A tryptophan in a loop was the most distinctive residue of the binding site on the target, a bacterial polymerase nucleotidyl transferase domain-containing protein. With a helical isoleucine it offered a hydrophobic surface, in a site that also held several aspartates and arginines. The starting design was a helical minibinder of 86 residues. None of the binders was made or assayed, and all structures and binding outcomes were computed.

Target sequence: MPNIQLIIKAIRETLNPKKIILFGSYSRGEQKKDSDIDLAVIRKSPYKLGQRAKVSRYLINVGYDWEISPDIHIFSEKEFNNRLKNNSLFIREIMKGKTVYAV

Starting binder sequence: NKRLRRIRERVKKGLKELEKLVKKKPPSKPRDVLLKLIRKLKRKVKDPSESAAKGRHQFEQIREFYRSVAGTKEEFEAVAAAFAQQ

In the starting model, binder helix 2 covered target Ile60 and Trp66 and directed lysines toward Asp34, Asp36 and Glu67. Helix 3 ran from the target strand bearing Asp71 to the helix bearing Arg52, while helix 4 touched target Leu49. Each round applied edits to the parent sequence, meaning the best binder found up to that point.

## Round 1: K44N+E64V

With K44N+E64V, the predicted association with the target deteriorated sharply. In the parent, binder Lys44 had bonded to the backbone of target Asp34 and paired with Asp36. Binder Glu64 had hydrogen-bonded to target Tyr47, rested against Leu49 and formed a salt bridge with Arg52. The variant could not be placed reliably, plausibly because both charge pairings were gone.

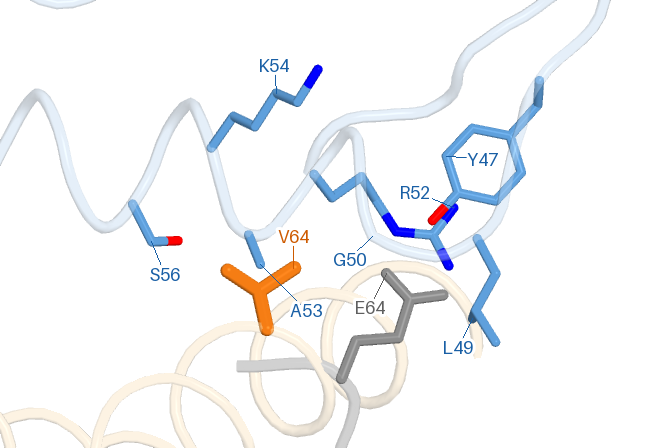
E64V laid onto the parent's pose near target Tyr47, Leu49 and Arg52, with the old side chain gray, the new one orange and target residues blue. These views use one predicted model apiece and draw its polar contacts as dashes; the description keeps to bonds found in a majority of the models.

## Round 2: E60D+F65L

The E60D+F65L variant was compared with the parent sequence, and its computed binding was judged better. On binder helix 3, Leu65 kept the phenylalanine's contact with target Ile60 but not Ser56. Asp60 grazed target Arg52, where the glutamate had lacked a stable partner. Binder His57 and Glu64 gained contacts with Arg52, and Lys40 with target Ser69. The smaller leucine may have let the helix settle, although neither edit was isolated. Both were carried forward.

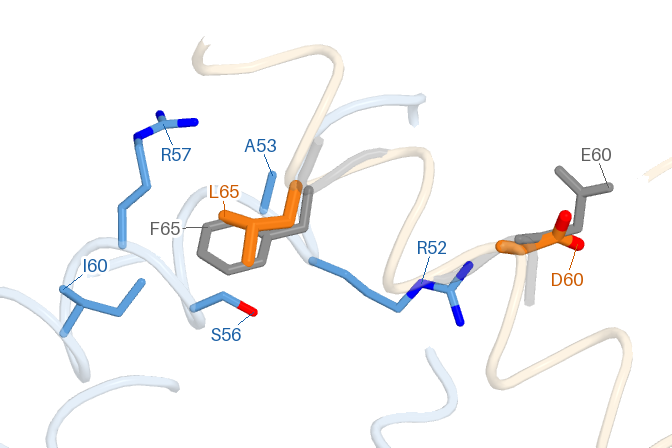
F65L and E60D with target Arg52, Ser56 and Ile60.

## Round 3: V33A+E64R

As for V33A+E64R, this binder was predicted to hold the target far more loosely, and no dependable bound arrangement emerged. Val33 on binder helix 2 had lain against target Ile60 and Trp66. Alanine presumably covered them less well, while arginine at binder position 64 would have brought a positive charge toward target Arg52.

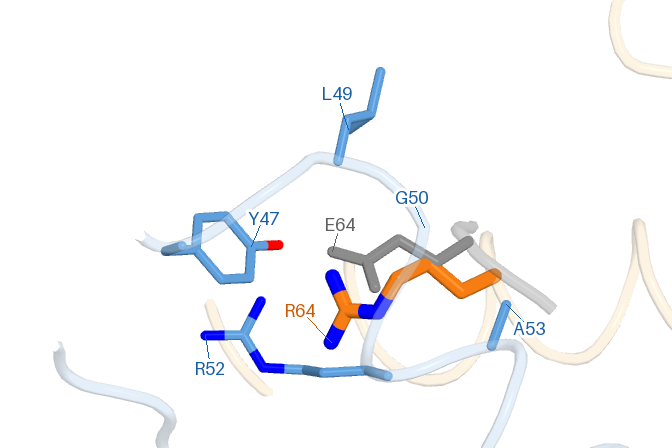
E64R with target Tyr47, Leu49 and Arg52.

## Round 4: L65I+S68A

The modelled effect of L65I+S68A was to weaken binding greatly. Binder Ile65 met target Ser56 instead of Ile60. Further along helix 3, Ser68 had both touched and hydrogen-bonded to target Arg57, whereas alanine offered only a backbone bond. Isoleucine branches closer to the backbone than leucine, so shape may have mattered as well as hydrophobicity.

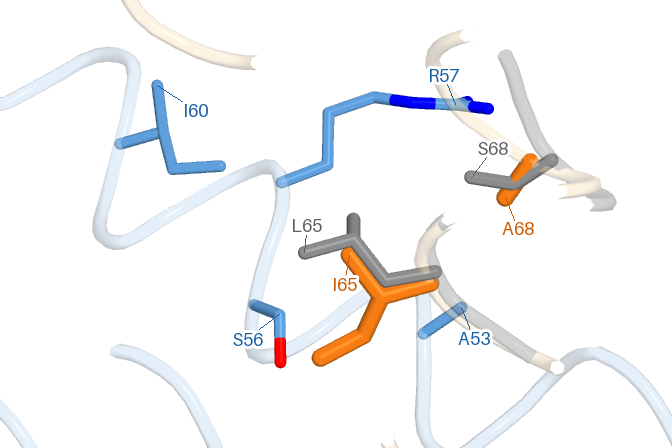
L65I and S68A with target Ser56, Arg57 and Ile60.

## Round 5: H57Q+E64Y

Relative to the parent sequence, H57Q+E64Y was expected to bind far worse. Binder His57 on helix 3 had hydrogen-bonded to target Arg52, Asp71 and the Ile72 backbone and leaned on His73; glutamine sustained none of this. Binder Tyr64 still reached target Leu49 but lacked the glutamate's polar links. The binder shifted, and its Lys54 parted from target Asp38, suggesting that the replaced residues had helped to align the helix.

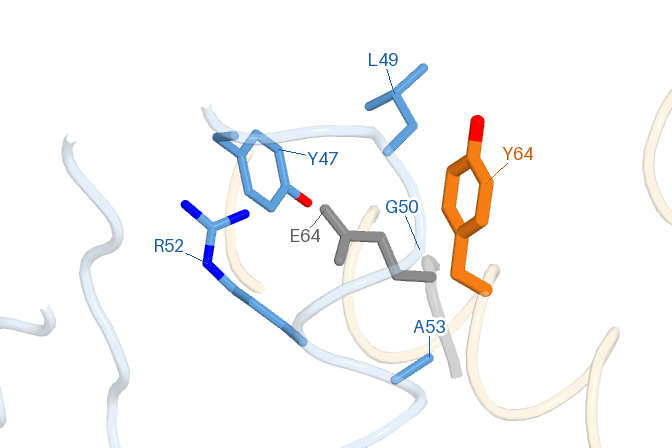
E64Y with target Tyr47, Leu49 and Arg52.

## Round 6: E64K+R67K

With E64K+R67K, the modelled association appeared to worsen severely, and the binder's placement became uncertain. Binder Arg67 had only brushed target Leu49, and lysine preserved its charge. The charge reversal at position 64, facing target Arg52, was therefore the likelier cause.

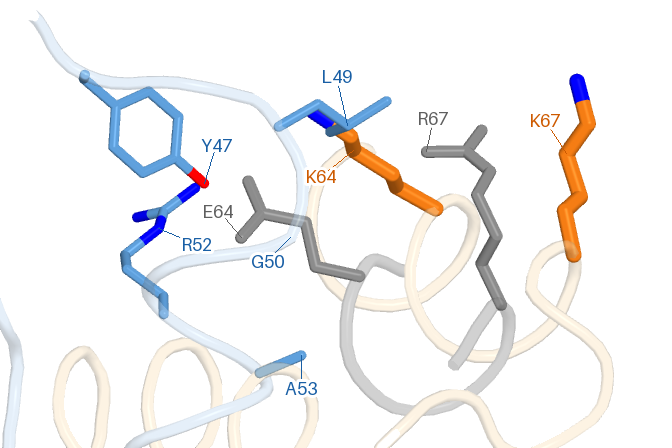
E64K and R67K laid onto the parent's pose near target Tyr47, Leu49 and Arg52.

## Round 7: K44D+R67L

Set against the parent sequence, K44D+R67L was judged worse in predicted binding. Binder Asp44 placed a carboxylate beside target Asp34 and Asp36, probably turning the lysine's attraction into repulsion. Leu67 lost the arginine's faint contact with target Leu49, and binder Lys40 let go of target Ser69.

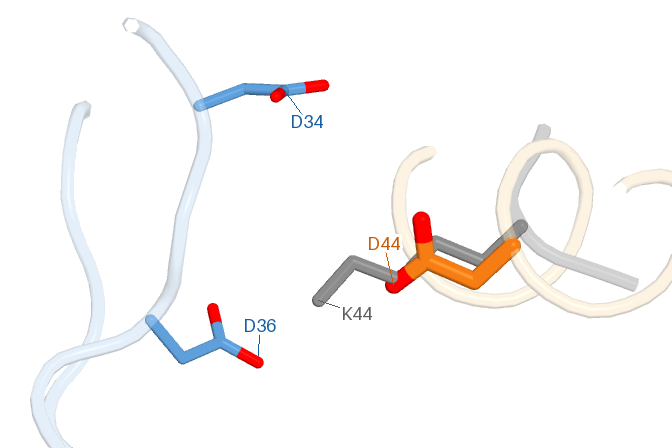
K44D with target Asp34 and Asp36.

## Round 8: K40Y+K44Y

In the case of K40Y+K44Y, much looser binding was predicted. Both helix 2 lysines had formed salt bridges with target Asp36, and without them no credible complex was obtained. Bulky, neutral rings seemed a poor match for this acidic loop.

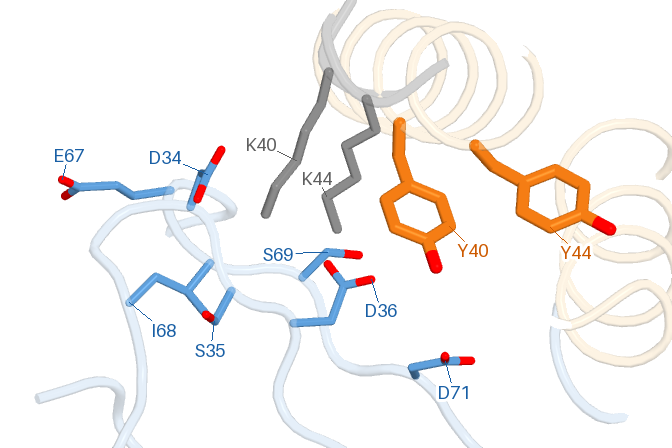
K40Y and K44Y with target Asp34, Asp36 and Ser69.

## Round 9: P30E+G55I

What P30E+G55I did to computed binding was strengthen it. Binder Glu30 lay against target Ile60 as the proline had, and position 55 made no lasting target contact before or after. Binder Gln61 gained a hydrogen bond to target Asp71, while Lys40 lost its bond to target Ser69. These contacts hardly explained the gain. Proline and glycine both tend to destabilize helices, so replacing them may have steadied helices 2 and 3. Both edits entered the parent sequence.

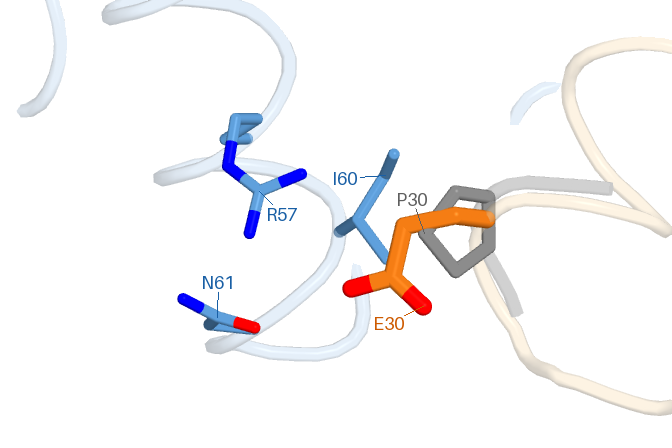
P30E with target Arg57, Ile60 and Asn61.

## Round 10: Q58N+A70G

Compared with the new parent sequence, Q58N+A70G was expected to bind worse. Asn58 on binder helix 3 retained the hydrogen bonds to target Asp36 and Asp71, and loop position 70 had no stable target contact in either form. Binder Gln61, however, lost its hold on target Arg52, Asp71 and Ile72. New salt bridges to the target's acidic loop apparently did not compensate.

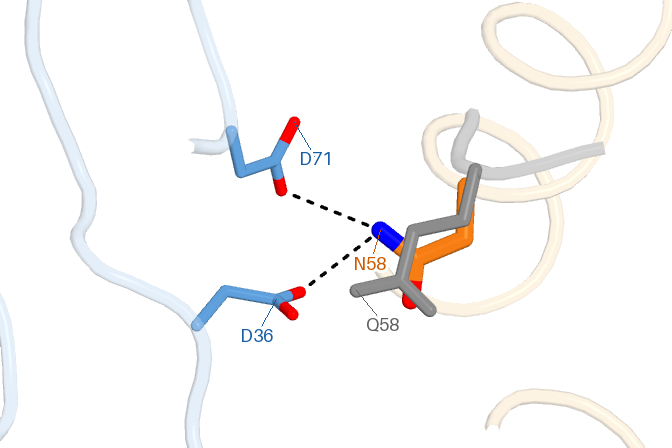
Q58N with target Asp36 and Asp71.

## Round 11: K12L+A70G

With K12L+A70G, the predicted association declined. Neither position 12, on binder helix 1, nor position 70 engaged the target before or after, so their contacts offered no explanation. Among the changes elsewhere, binder Leu65 slipped off target Ser56. The recurrence of A70G hinted at a cost of loosening the loop, without establishing it.

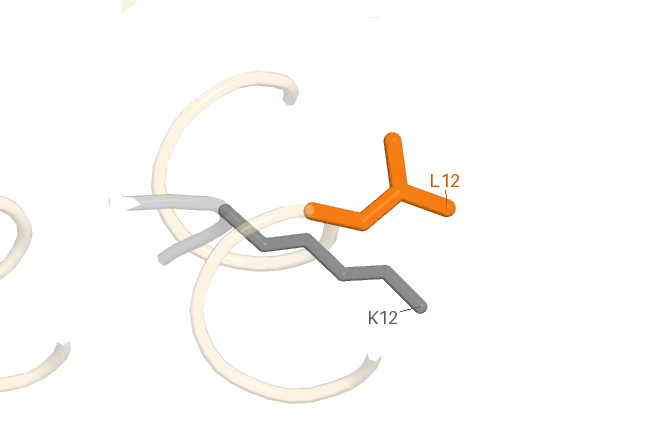
K12L, with no target residue near enough to be drawn.

## Round 12: K44N+V69D

The K44N+V69D variant was weighed against the parent sequence, and its modelled binding was poorer. Binder Asn44 no longer held target Asp34 and Asp36, and Asp69 on helix 3 gave up the valine's packing against target Arg57. That arginine paired with binder Glu30 but also lay near the like-charged binder Arg67. Binder Gln58 and Gln61 both released target Asp71, so the cost may have been spread across the interface.

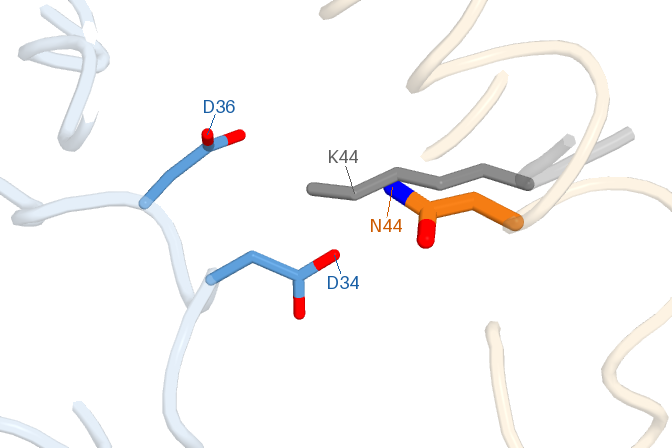
K44N with target Asp34 and Asp36.

## Round 13: Q58N+T72P

As for Q58N+T72P, the binder was predicted to hold the target about as tightly as the parent sequence did. Binder Asn58 kept its bond to target Asp36 but not Asp71, and loop position 72 remained uninvolved. Binder Gln61 also lost Asp71, perhaps offset by new contacts from Lys40 and Arg67 to target Ser69 and Leu49, respectively. The edits were not retained.

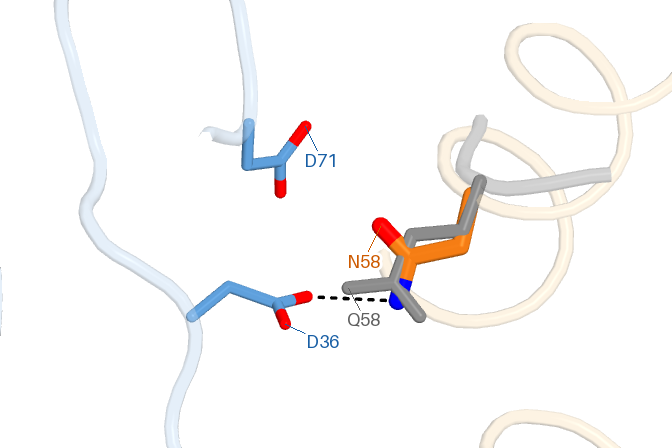
Q58N beside target Asp36 and Asp71.

## Round 14: Q58N+F83L

The computed effect of Q58N+F83L was to leave binding essentially as it was. This time binder Asn58 kept target Asp71 and lost Asp36, while position 83 on helix 4 stayed out of the interface. A shorter amide thus seemed tolerable at position 58, which cast further suspicion on A70G in round 10. The parent sequence was unchanged.

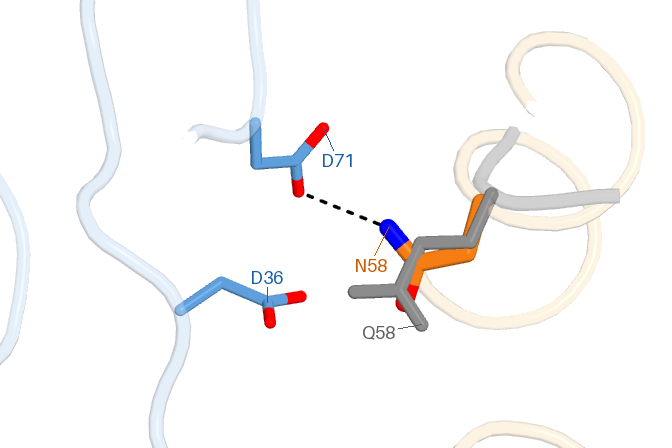
Q58N near target Asp36 and Asp71.

## Round 15: E30S+L65V

Relative to the parent sequence, E30S+L65V was expected to bind much worse. Binder Glu30 and Leu65 had both rested on target Ile60. Ser30 scarcely reached it, and Val65 only skimmed target Ala53 and Ser56. Shortening both side chains probably left Ile60 poorly covered.

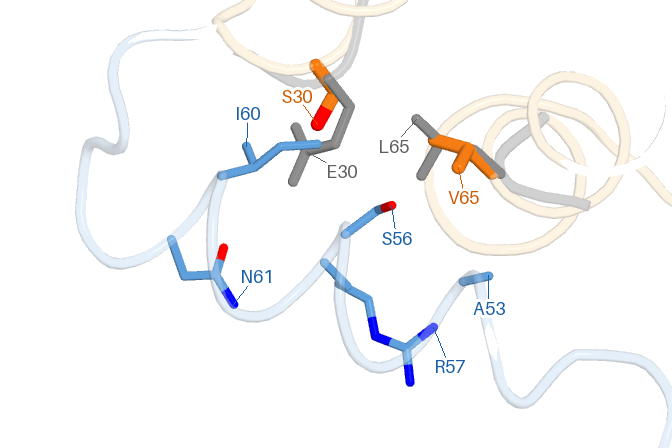
L65V and E30S with target Ala53, Ser56 and Ile60.

## Round 16: E64A+L65D

With E64A+L65D, the computed association fell off steeply. Binder Ala64 made only glancing contacts where glutamate had bonded to target Tyr47 and Arg52. Binder Asp65 formed its own salt bridge with Arg52 and a hydrogen bond to target Ser56, but abandoned Ile60. Moving the acid along by one position apparently could not replace the original pairing of glutamate and leucine.

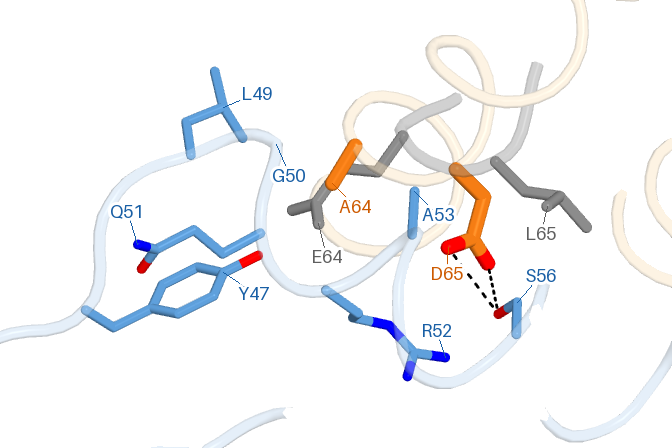
E64A and L65D with target Tyr47, Arg52 and Ser56.

## Round 17: Q61L+L65V

When Q61L+L65V was assessed against the parent sequence, its predicted binding was far worse. Leu61 on binder helix 3 still lay against target Arg52 but had no amide to bond with Asp71 or the Ile72 backbone. Binder Val65 met target Ala53 in place of Ser56 and Ile60. Either loss could have contributed.

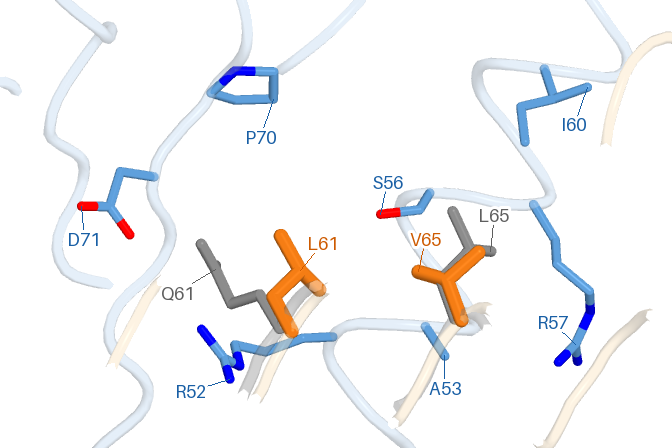
Q61L and L65V with target Arg52, Ala53, Ile60 and Asp71.

## Round 18: E30R+L37I

For E30R+L37I, the prediction was a much looser grip on the target. Yet on helix 2, Arg30 still touched target Ile60, and Ile37 still touched target Trp66. Binder Lys29 lost Ile60 and Gln61 lost target Asp71, modest changes for so large an effect. Repulsion from target Arg57 and isoleucine's lower preference for helices were possible reasons.

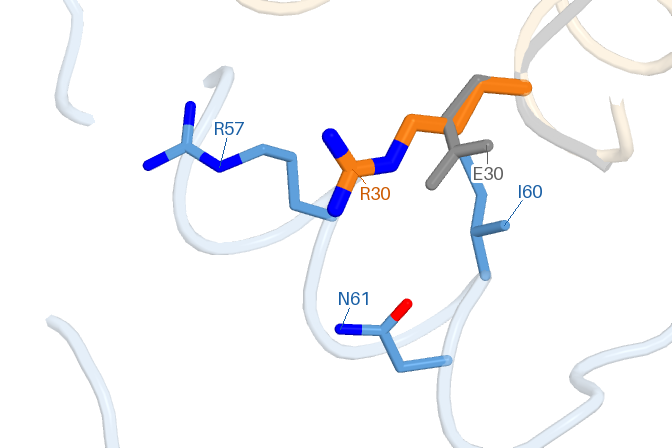
E30R with target Arg57, Ile60 and Asn61.

## Round 19: K40Q+Q61W

What K40Q+Q61W did to modelled binding was weaken it. Binder Gln40 exchanged contact with target Asp34 and the salt bridge with Asp36 for hydrogen bonds to Ser69 and the Trp66 backbone. Binder Trp61 spread over target Arg52, Pro70, Asp71 and Ile72, bonding to Ser56 and the Arg52 backbone. This broader contact seemingly failed to repay the lost charge and the glutamine's hydrogen bonds to the strand.

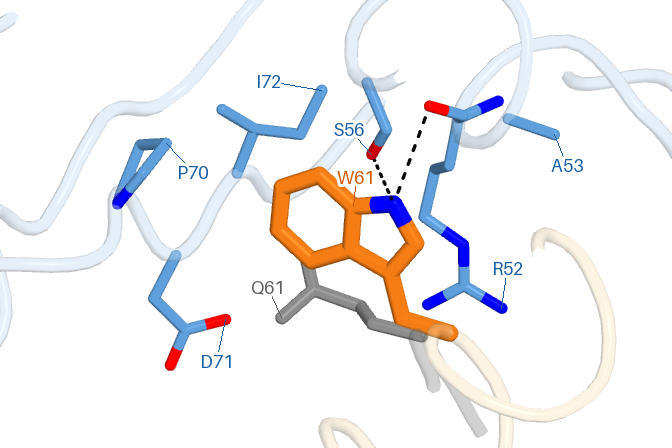
Q61W with target Arg52, Ser56, Pro70, Asp71 and Ile72.

The best design overall was that of round 9, carrying P30E+G55I+E60D+F65L, and it was predicted to bind far better than the start, with a confidently modelled interface.

Final binder sequence: NKRLRRIRERVKKGLKELEKLVKKKPPSKERDVLLKLIRKLKRKVKDPSESAAKIRHQFDQIRELYRSVAGTKEEFEAVAAAFAQQ

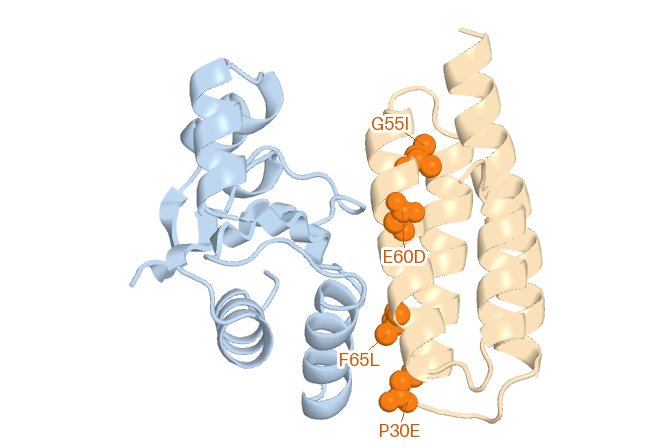
The final complex, with the target pale blue, the binder pale orange and side chains differing from the start as orange spheres.

Because edits always came in pairs, the preferences of individual positions remained inferences. On binder helix 3, the predictions most consistently favored glutamate at position 64, facing target Tyr47 and Arg52: every variant replacing it fared far worse. At position 65 they favored leucine, able to reach target Ile60, over the original phenylalanine and especially over isoleucine, valine or aspartate. They also favored His57 and Gln61 as hydrogen-bonding partners for target Asp71 and the Ile72 backbone, while position 58 could accept either amide.

On binder helix 2, the predictions favored lysines at positions 40 and 44 against the target's acidic loop, Val33 and Leu37 over the hydrophobic surface around target Trp66, and glutamate at position 30. They argued against placing like charges near target Arg52 or Asp36, shortening the side chains around target Ile60, trading the binder's Gln61 for hydrophobic bulk and, more tentatively, putting glycine at binder position 70.